Designing a minibinder against a BrnT family toxin

The starting design is a 64-residue minibinder, three helices preceded by a short loop, set against a BrnT family toxin from Phyllobacterium.

Target sequence: MSKFEWDEEKAKRNLRKHGVAFEILDQFEFDTAIEWIDDRYDYGEERIIATAFAGNKLYRLVYTMRGFAPRAISLREANRKEVDEYVRAKKQNMD

Starting binder: EPSPIFGEVRKAFPWLSFEEIFFLVQILRTLRRYKNGKITKEQAIKKIKKVLKYYKEYLKFIAQ

This is the structural model for those sequences.
Amino acid sequence: MSKFEWDEEKAKRNLRKHGVAFEILDQFEFDTAIEWIDDRYDYGEERIIATAFAGNKLYRLVYTMRGFAPRAISLREANRKEVDEYVRAKKQNMD
Amino acid sequence: EPSPIFGEVRKAFPWLSFEEIFFLVQILRTLRRYKNGKITKEQAIKKIKKVLKYYKEYLKFIAQ
Repeated sequence: MSKFEWDEEKAKRNLRKHGVAFEILDQFEFDTAIEWIDDRYDYGEERIIATAFAGNKLYRLVYTMRGFAPRAISLREANRKEVDEYVRAKKQNMD
Repeated sequence: EPSPIFGEVRKAFPWLSFEEIFFLVQILRTLRRYKNGKITKEQAIKKIKKVLKYYKEYLKFIAQ
């Protein structure tokens, strides 16, 4: 059973825009994720940005909590800046 | 800023389910934001009430 919920139309749009299928979220490694709140806009609910591996690649996920499960909003491969931020955050939290 | 909060909670409470970790993470994140001046006490309480409402629904779901 997938840990994530999503809207299929958003999944299709995400695949067109980013080339990434939401199904890869079954492999998303929350245990090693770095997360923060997306405060850029008033979304009416909290949106969380998480960077973590799924398979061999680092991804940037935007999700929200609705009901019992995280609901995926967008997913793409992490860019170079986001990879650097992930590495930096992991170093700060090793102790 | 960036936080490994999910992993930290899982390490501290390895017996909790994925859903239970998410409920706890939401509460801890809310308290941190209140402590850091990002939200008011009233906003924090409102959010925690919402999280606990869903947790009660979750408990009913798994009890059947």

All structures and binding outcomes here are computational predictions, and none has been measured.

The binder's opening loop runs alongside a target strand, with a backbone hydrogen bond from binder S3 to target E35. Its first helix meets target F30 and D31, its second lies across target I37, I48, Y63, M65 and P70, and its third reaches target E46, G67 and F68. Each step mutates the best design so far, called the parent.

1. When P4F is introduced into the binder's opening loop, predicted binding improves. Proline touches target I34 and N93. Phenylalanine keeps both and adds T32, A33, A89 and K90, so the broad ring probably fills a space between the target's strand and helix that proline leaves open. P4F is carried forward.

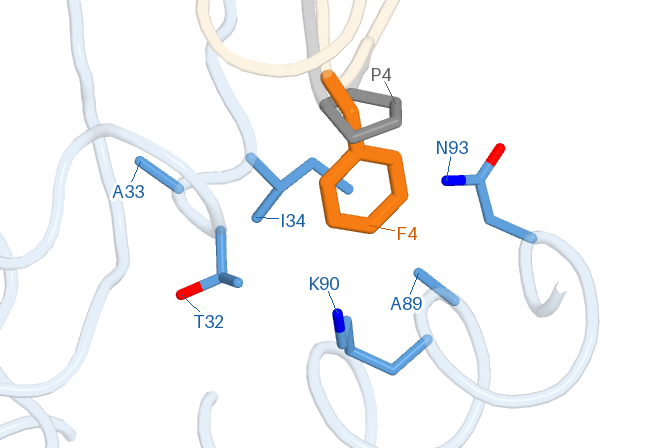
P4F beside target T32, A33, I34, A89, K90 and N93, with the old side chain gray, the new one orange and target residues blue. Only one of the repeated predictions is pictured each time, with dashes for its possible hydrogen bonds; a bond that most other predictions lack is treated as absent in the text.

2. F4I, at the same loop position, weakens predicted binding. Of the ring's partners on the target, isoleucine retains only N93. Contacts appear elsewhere, from binder F6 to target D31 and binder E57 to target F68, but do not compensate. Being hydrophobic is apparently not enough here, and F4 stays.

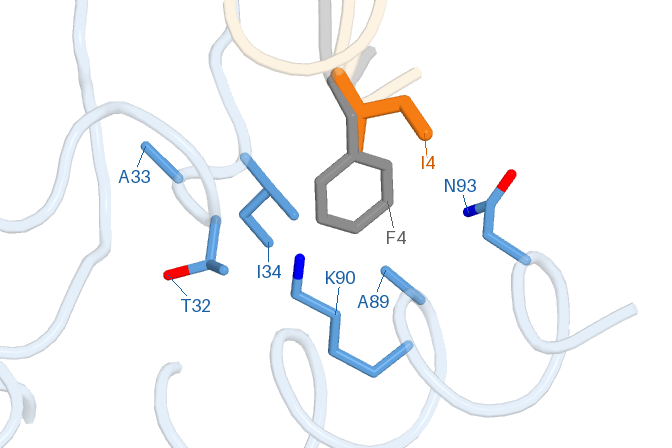
F4I with target T32, A33, I34, A89, K90 and N93.

3. With E1Q and S3K together in the opening loop, the binder is predicted to underperform the parent. Residue 1 grazes target E35 and W36 either way, and residue 3 keeps its backbone hydrogen bond to E35. The contacts do not explain the decline, and neither mutation can be blamed alone. Both are dropped.

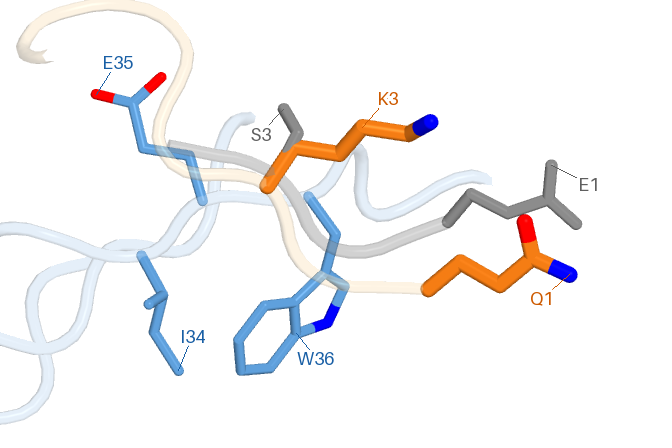
E1Q and S3K near target I34, E35 and W36.

4. As far as predicted binding goes, K50E in the third helix is neutral. Neither lysine nor glutamate makes a lasting contact with the target, which probably explains why even a charge reversal passes unnoticed. The parent keeps K50.

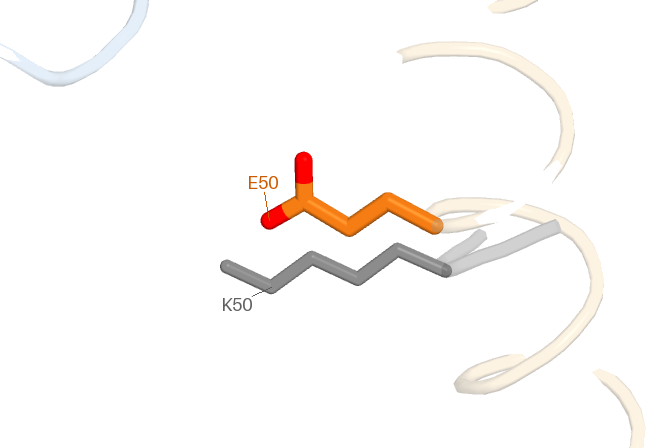
K50E, with no target residue close enough to be drawn.

5. When K11H enters the first helix, modelled binding holds steady. Lysine only brushes target D95, and histidine has no stable partner. Elsewhere, binder R33 picks up a salt bridge to target E46, with no net benefit. Position 11 looks peripheral, and the mutation is not kept.

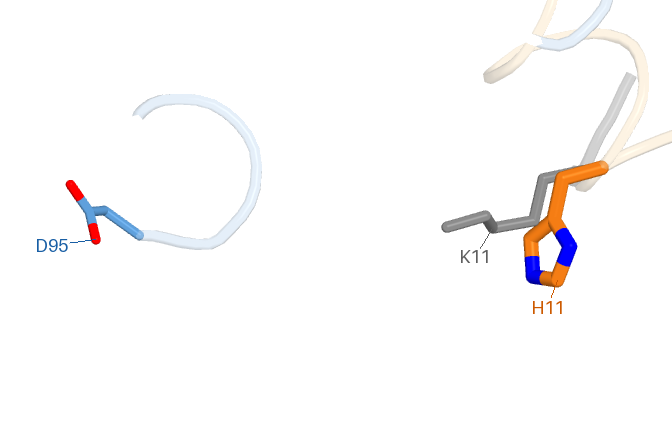
K11H and target D95.

6. I5R, at the start of the first helix, weakens predicted binding. Isoleucine makes only glancing contact with target E35, and with arginine the binder can no longer be placed reliably. A nearby acid is evidently no guarantee that a positive charge will help. Isoleucine may support the binder's own fold, though that is conjecture. I5 stays.

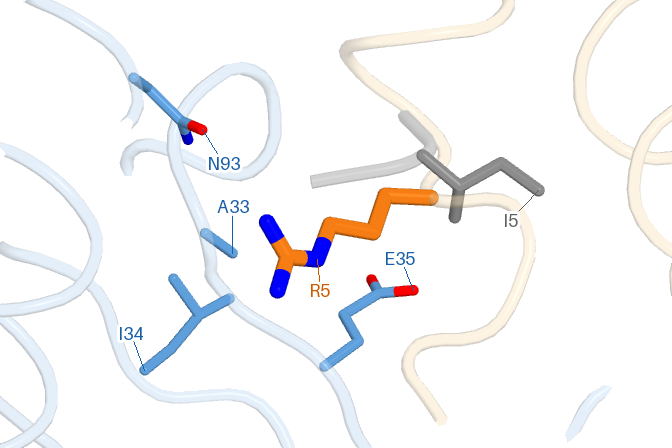
I5R near target A33, I34, E35 and N93.

7. Carrying R29K in its second helix, the binder falls behind the parent in the prediction. Arginine forms a salt bridge with target E35 while lying against I37 and I48. Lysine keeps the bridge and I37 but loses I48, and binder E57 gains contact with target F68. Arginine's longer reach and flat guanidinium group seem to matter beyond its charge, so it is retained.

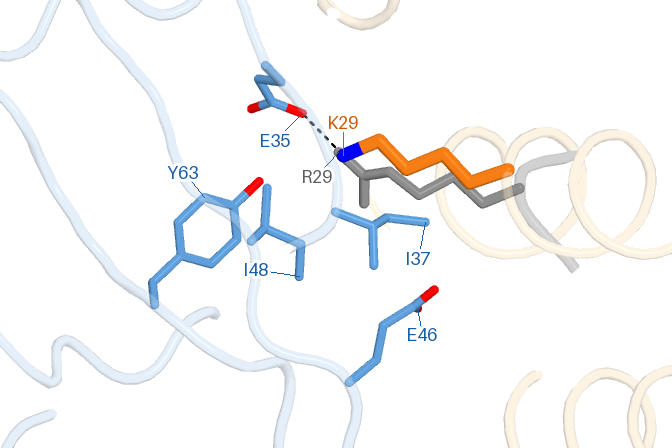
R29K among target E35, I37, E46, I48 and Y63.

8. For predicted binding, the pairing of E19G and F23Y in the second helix is detrimental. Glycine loses glutamate's faint contact with target F68. Tyrosine trades phenylalanine's packing against F68 for a hydrogen bond to the target's G67 backbone, while binder E57 meets F68. Lost aromatic packing could be responsible, as could glycine loosening the helix. The step cannot separate them, and both mutations are discarded.

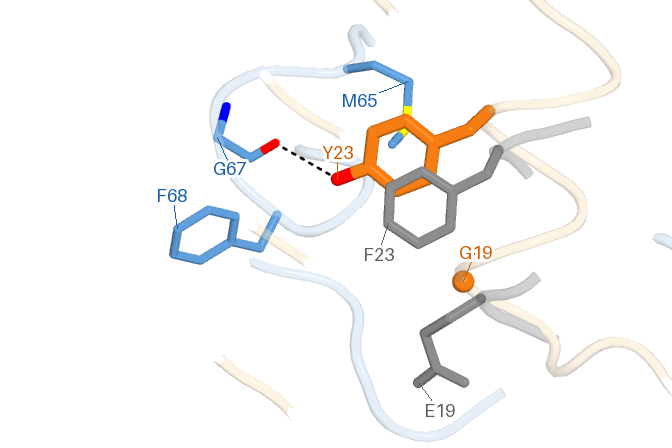
E19G and F23Y beside target M65, G67 and F68.

9. When Y58W is placed in the third helix, predicted binding is about the same. Both rings rest against target F68, which binder E57 now also touches. The larger ring finds no new partner, suggesting that tyrosine already does what is useful here. Y58 remains.

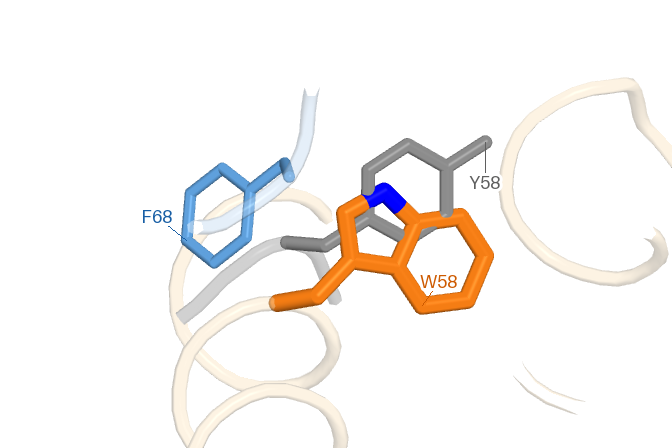
Y58W against target F68.

10. R29E in the second helix greatly weakens predicted binding. Where arginine pairs with target E35 and covers I37 and I48, glutamate leaves the binder without a dependable docking position. Repulsion from E35 is a likely cause, and would explain why this costs more than lysine, which preserves the charge. R29 stays.

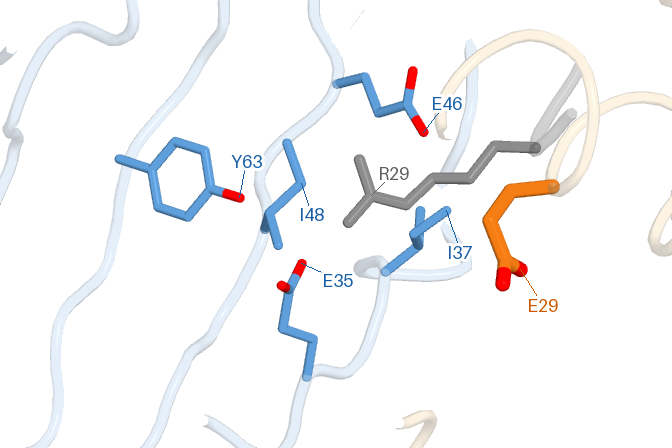
R29E with target E35, I37, E46, I48 and Y63.

11. With F6R in the first helix, the binder is expected to underperform the parent. Phenylalanine sits against target F30. Arginine keeps that contact, touches D31, forms a salt bridge with E35 and hydrogen-bonds to Y63, while binder G7 gains a backbone hydrogen bond to target D31. These gains do not explain a decline, but burying a charge in place of an aromatic ring may cost more than they repay. F6 is retained.

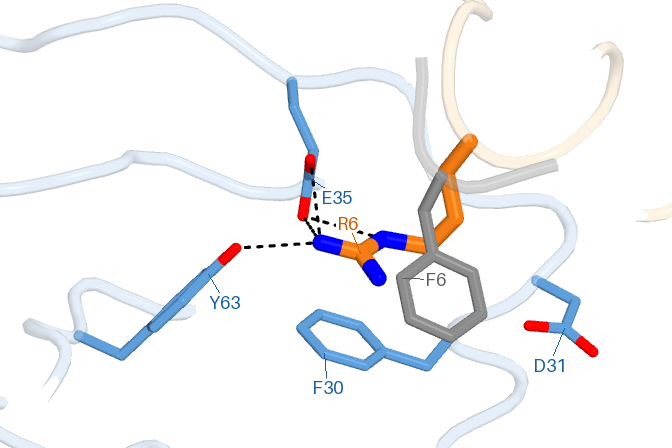
F6R among target F30, D31, E35 and Y63.

12. In terms of predicted binding, G7R in the first helix is detrimental. Glycine lies just within reach of target F30 and D31, whereas the arginine variant has no clearly defined placement on the target. The helix may pass too close here to admit a long side chain. G7 stays.

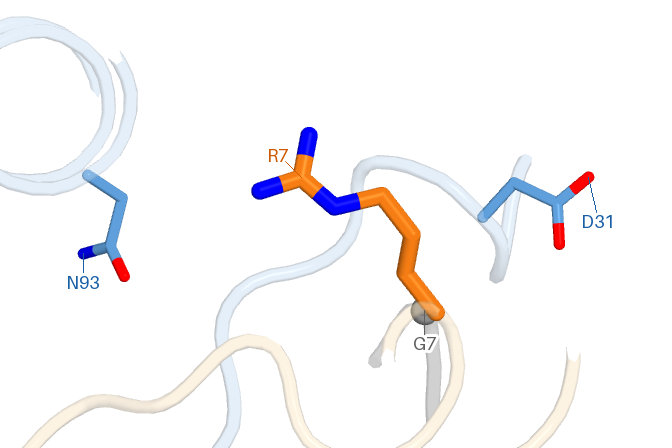
G7R near target D31 and N93.

13. When E19R is introduced into the second helix, computed binding holds steady. Glutamate skims target F68, and arginine leans on neighbouring A69 instead. Tolerance of either charge suggests a position at the rim of the interface. The parent is unchanged.

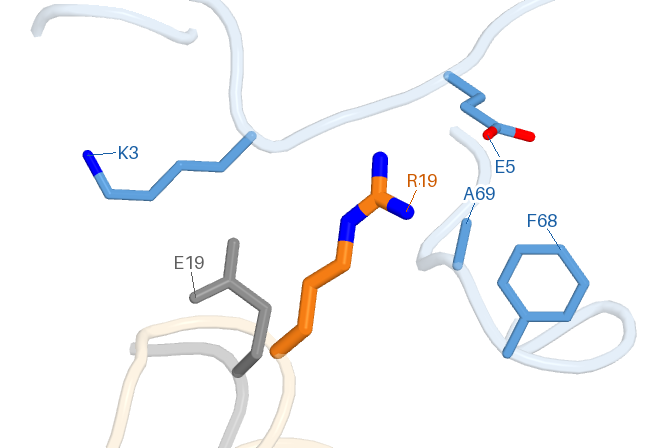
E19R with target K3, E5, F68 and A69.

14. R10K in the first helix and F22M in the second together strengthen predicted binding. Lysine preserves arginine's salt bridge to target D31 and also packs against that residue. Methionine keeps phenylalanine's contacts with target Y63 and M65 but gives up F30 and P70. Its flexible chain may fit more comfortably, or the lysine may supply the gain, since neither is tested alone. Both are carried forward.

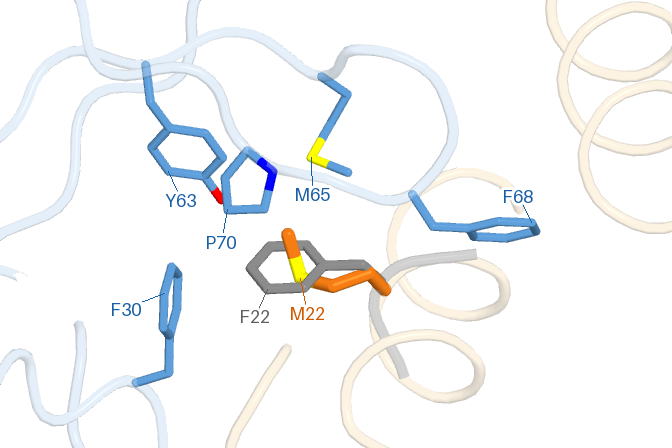
F22M among target F30, Y63, M65, F68 and P70.

15. With S3V in the opening loop, the binder is predicted to fall far short of the parent. The backbone hydrogen bond to target E35 survives, so the contacts offer no explanation. The earlier variant with lysine here also fared worse, albeit with a second mutation, and a small polar side chain may best suit this stretch. S3 is kept.

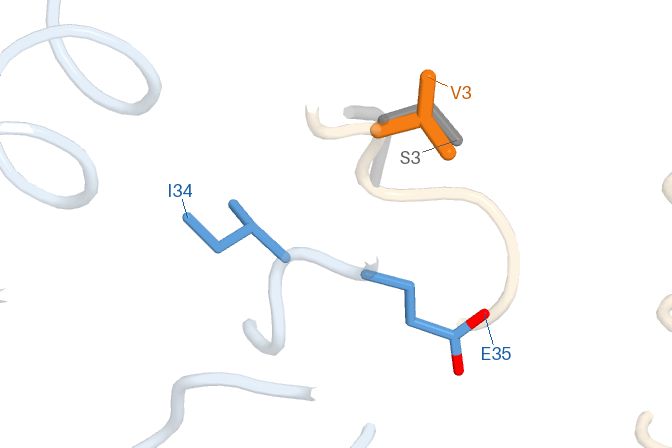
S3V beside target I34 and E35.

16. As far as modelled binding goes, E19H in the second helix is neutral. Histidine lies more fully against target F68 than glutamate does, and binder F61 gains contact with target M1. As with arginine, extra contact from this position brings no evident return. E19 remains.

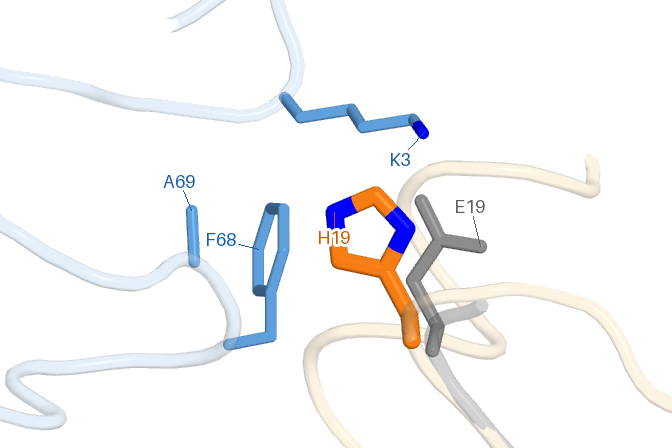
E19H with target K3, F68 and A69.

17. When P2K is introduced into the opening loop, predicted binding improves. Proline rests against target I34 and W36. Lysine keeps both and extends to a salt bridge with E85 on the target's helix. Its hydrocarbon stem plausibly replaces proline's packing while its amine adds a charge pair. P2K is carried forward.

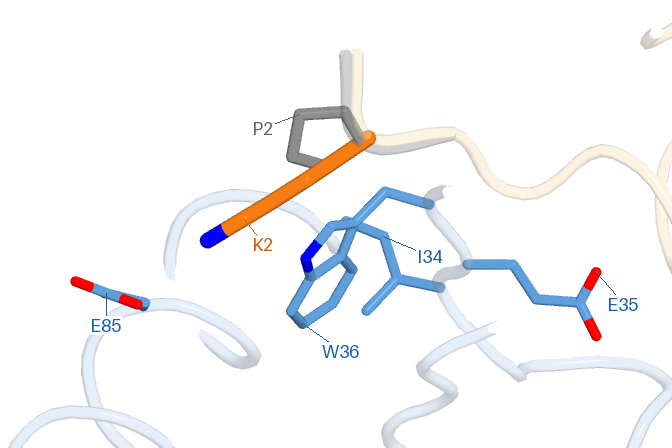
P2K with target I34, E35, W36 and E85.

18. F4L in the opening loop weakens predicted binding. In this parent, phenylalanine touches target T32, A33, I34, Y86, A89, K90 and N93, while leucine reaches only I34 and N93. Like proline and isoleucine, it seems unable to span the site as the ring does. F4 stays.

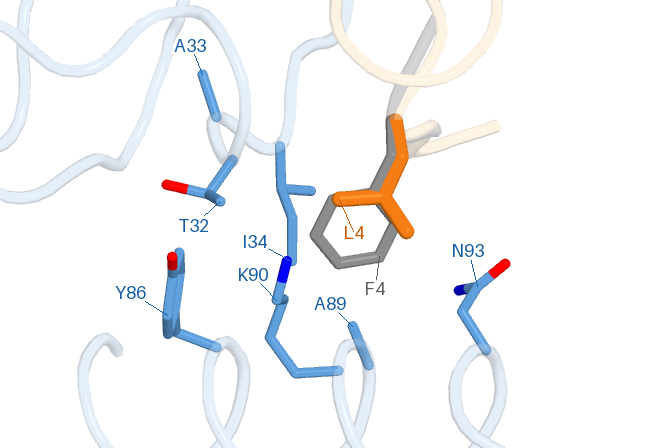
F4L with target T32, A33, I34, Y86, A89, K90 and N93.

The best design overall comes from step 17 and carries P2K, P4F, R10K and F22M. It is predicted to bind far better than the starting design, with a confidently modelled interface.

Final binder: EKSFIFGEVKKAFPWLSFEEIMFLVQILRTLRRYKNGKITKEQAIKKIKKVLKYYKEYLKFIAQ

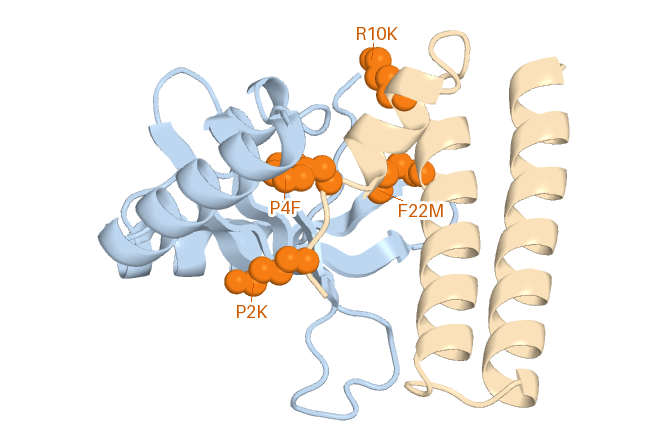
The final complex, with the target pale blue, the binder pale orange and side chains that differ from the start as orange spheres.

For this target, the predictions favor a binder whose opening loop follows the strand around target E35. They prefer lysine at binder position 2 to reach target E85, serine at 3, and phenylalanine at 4 to bridge target I34 and the helix bearing A89 and N93. In the binder's helices, they favor phenylalanine at 6 against target F30, and arginine at 29 to pair with target E35 while covering I37 and I48. Lysine at 10, facing target D31, and methionine at 22, against target Y63 and M65, are supported only as a pair.

Binder F18, F23, Q26, Y54 and Y58 complete the packing around target F30, M65, G67, F68 and P70, while binder R33 and K47 pair with target D39 and E46, though most of these are untested individually. Binder positions 11, 19 and 50 appear tolerant. The predictions argue against valine at 3, smaller aliphatic side chains at 4, arginine at 5, 6 or 7, and lysine or especially glutamate at 29.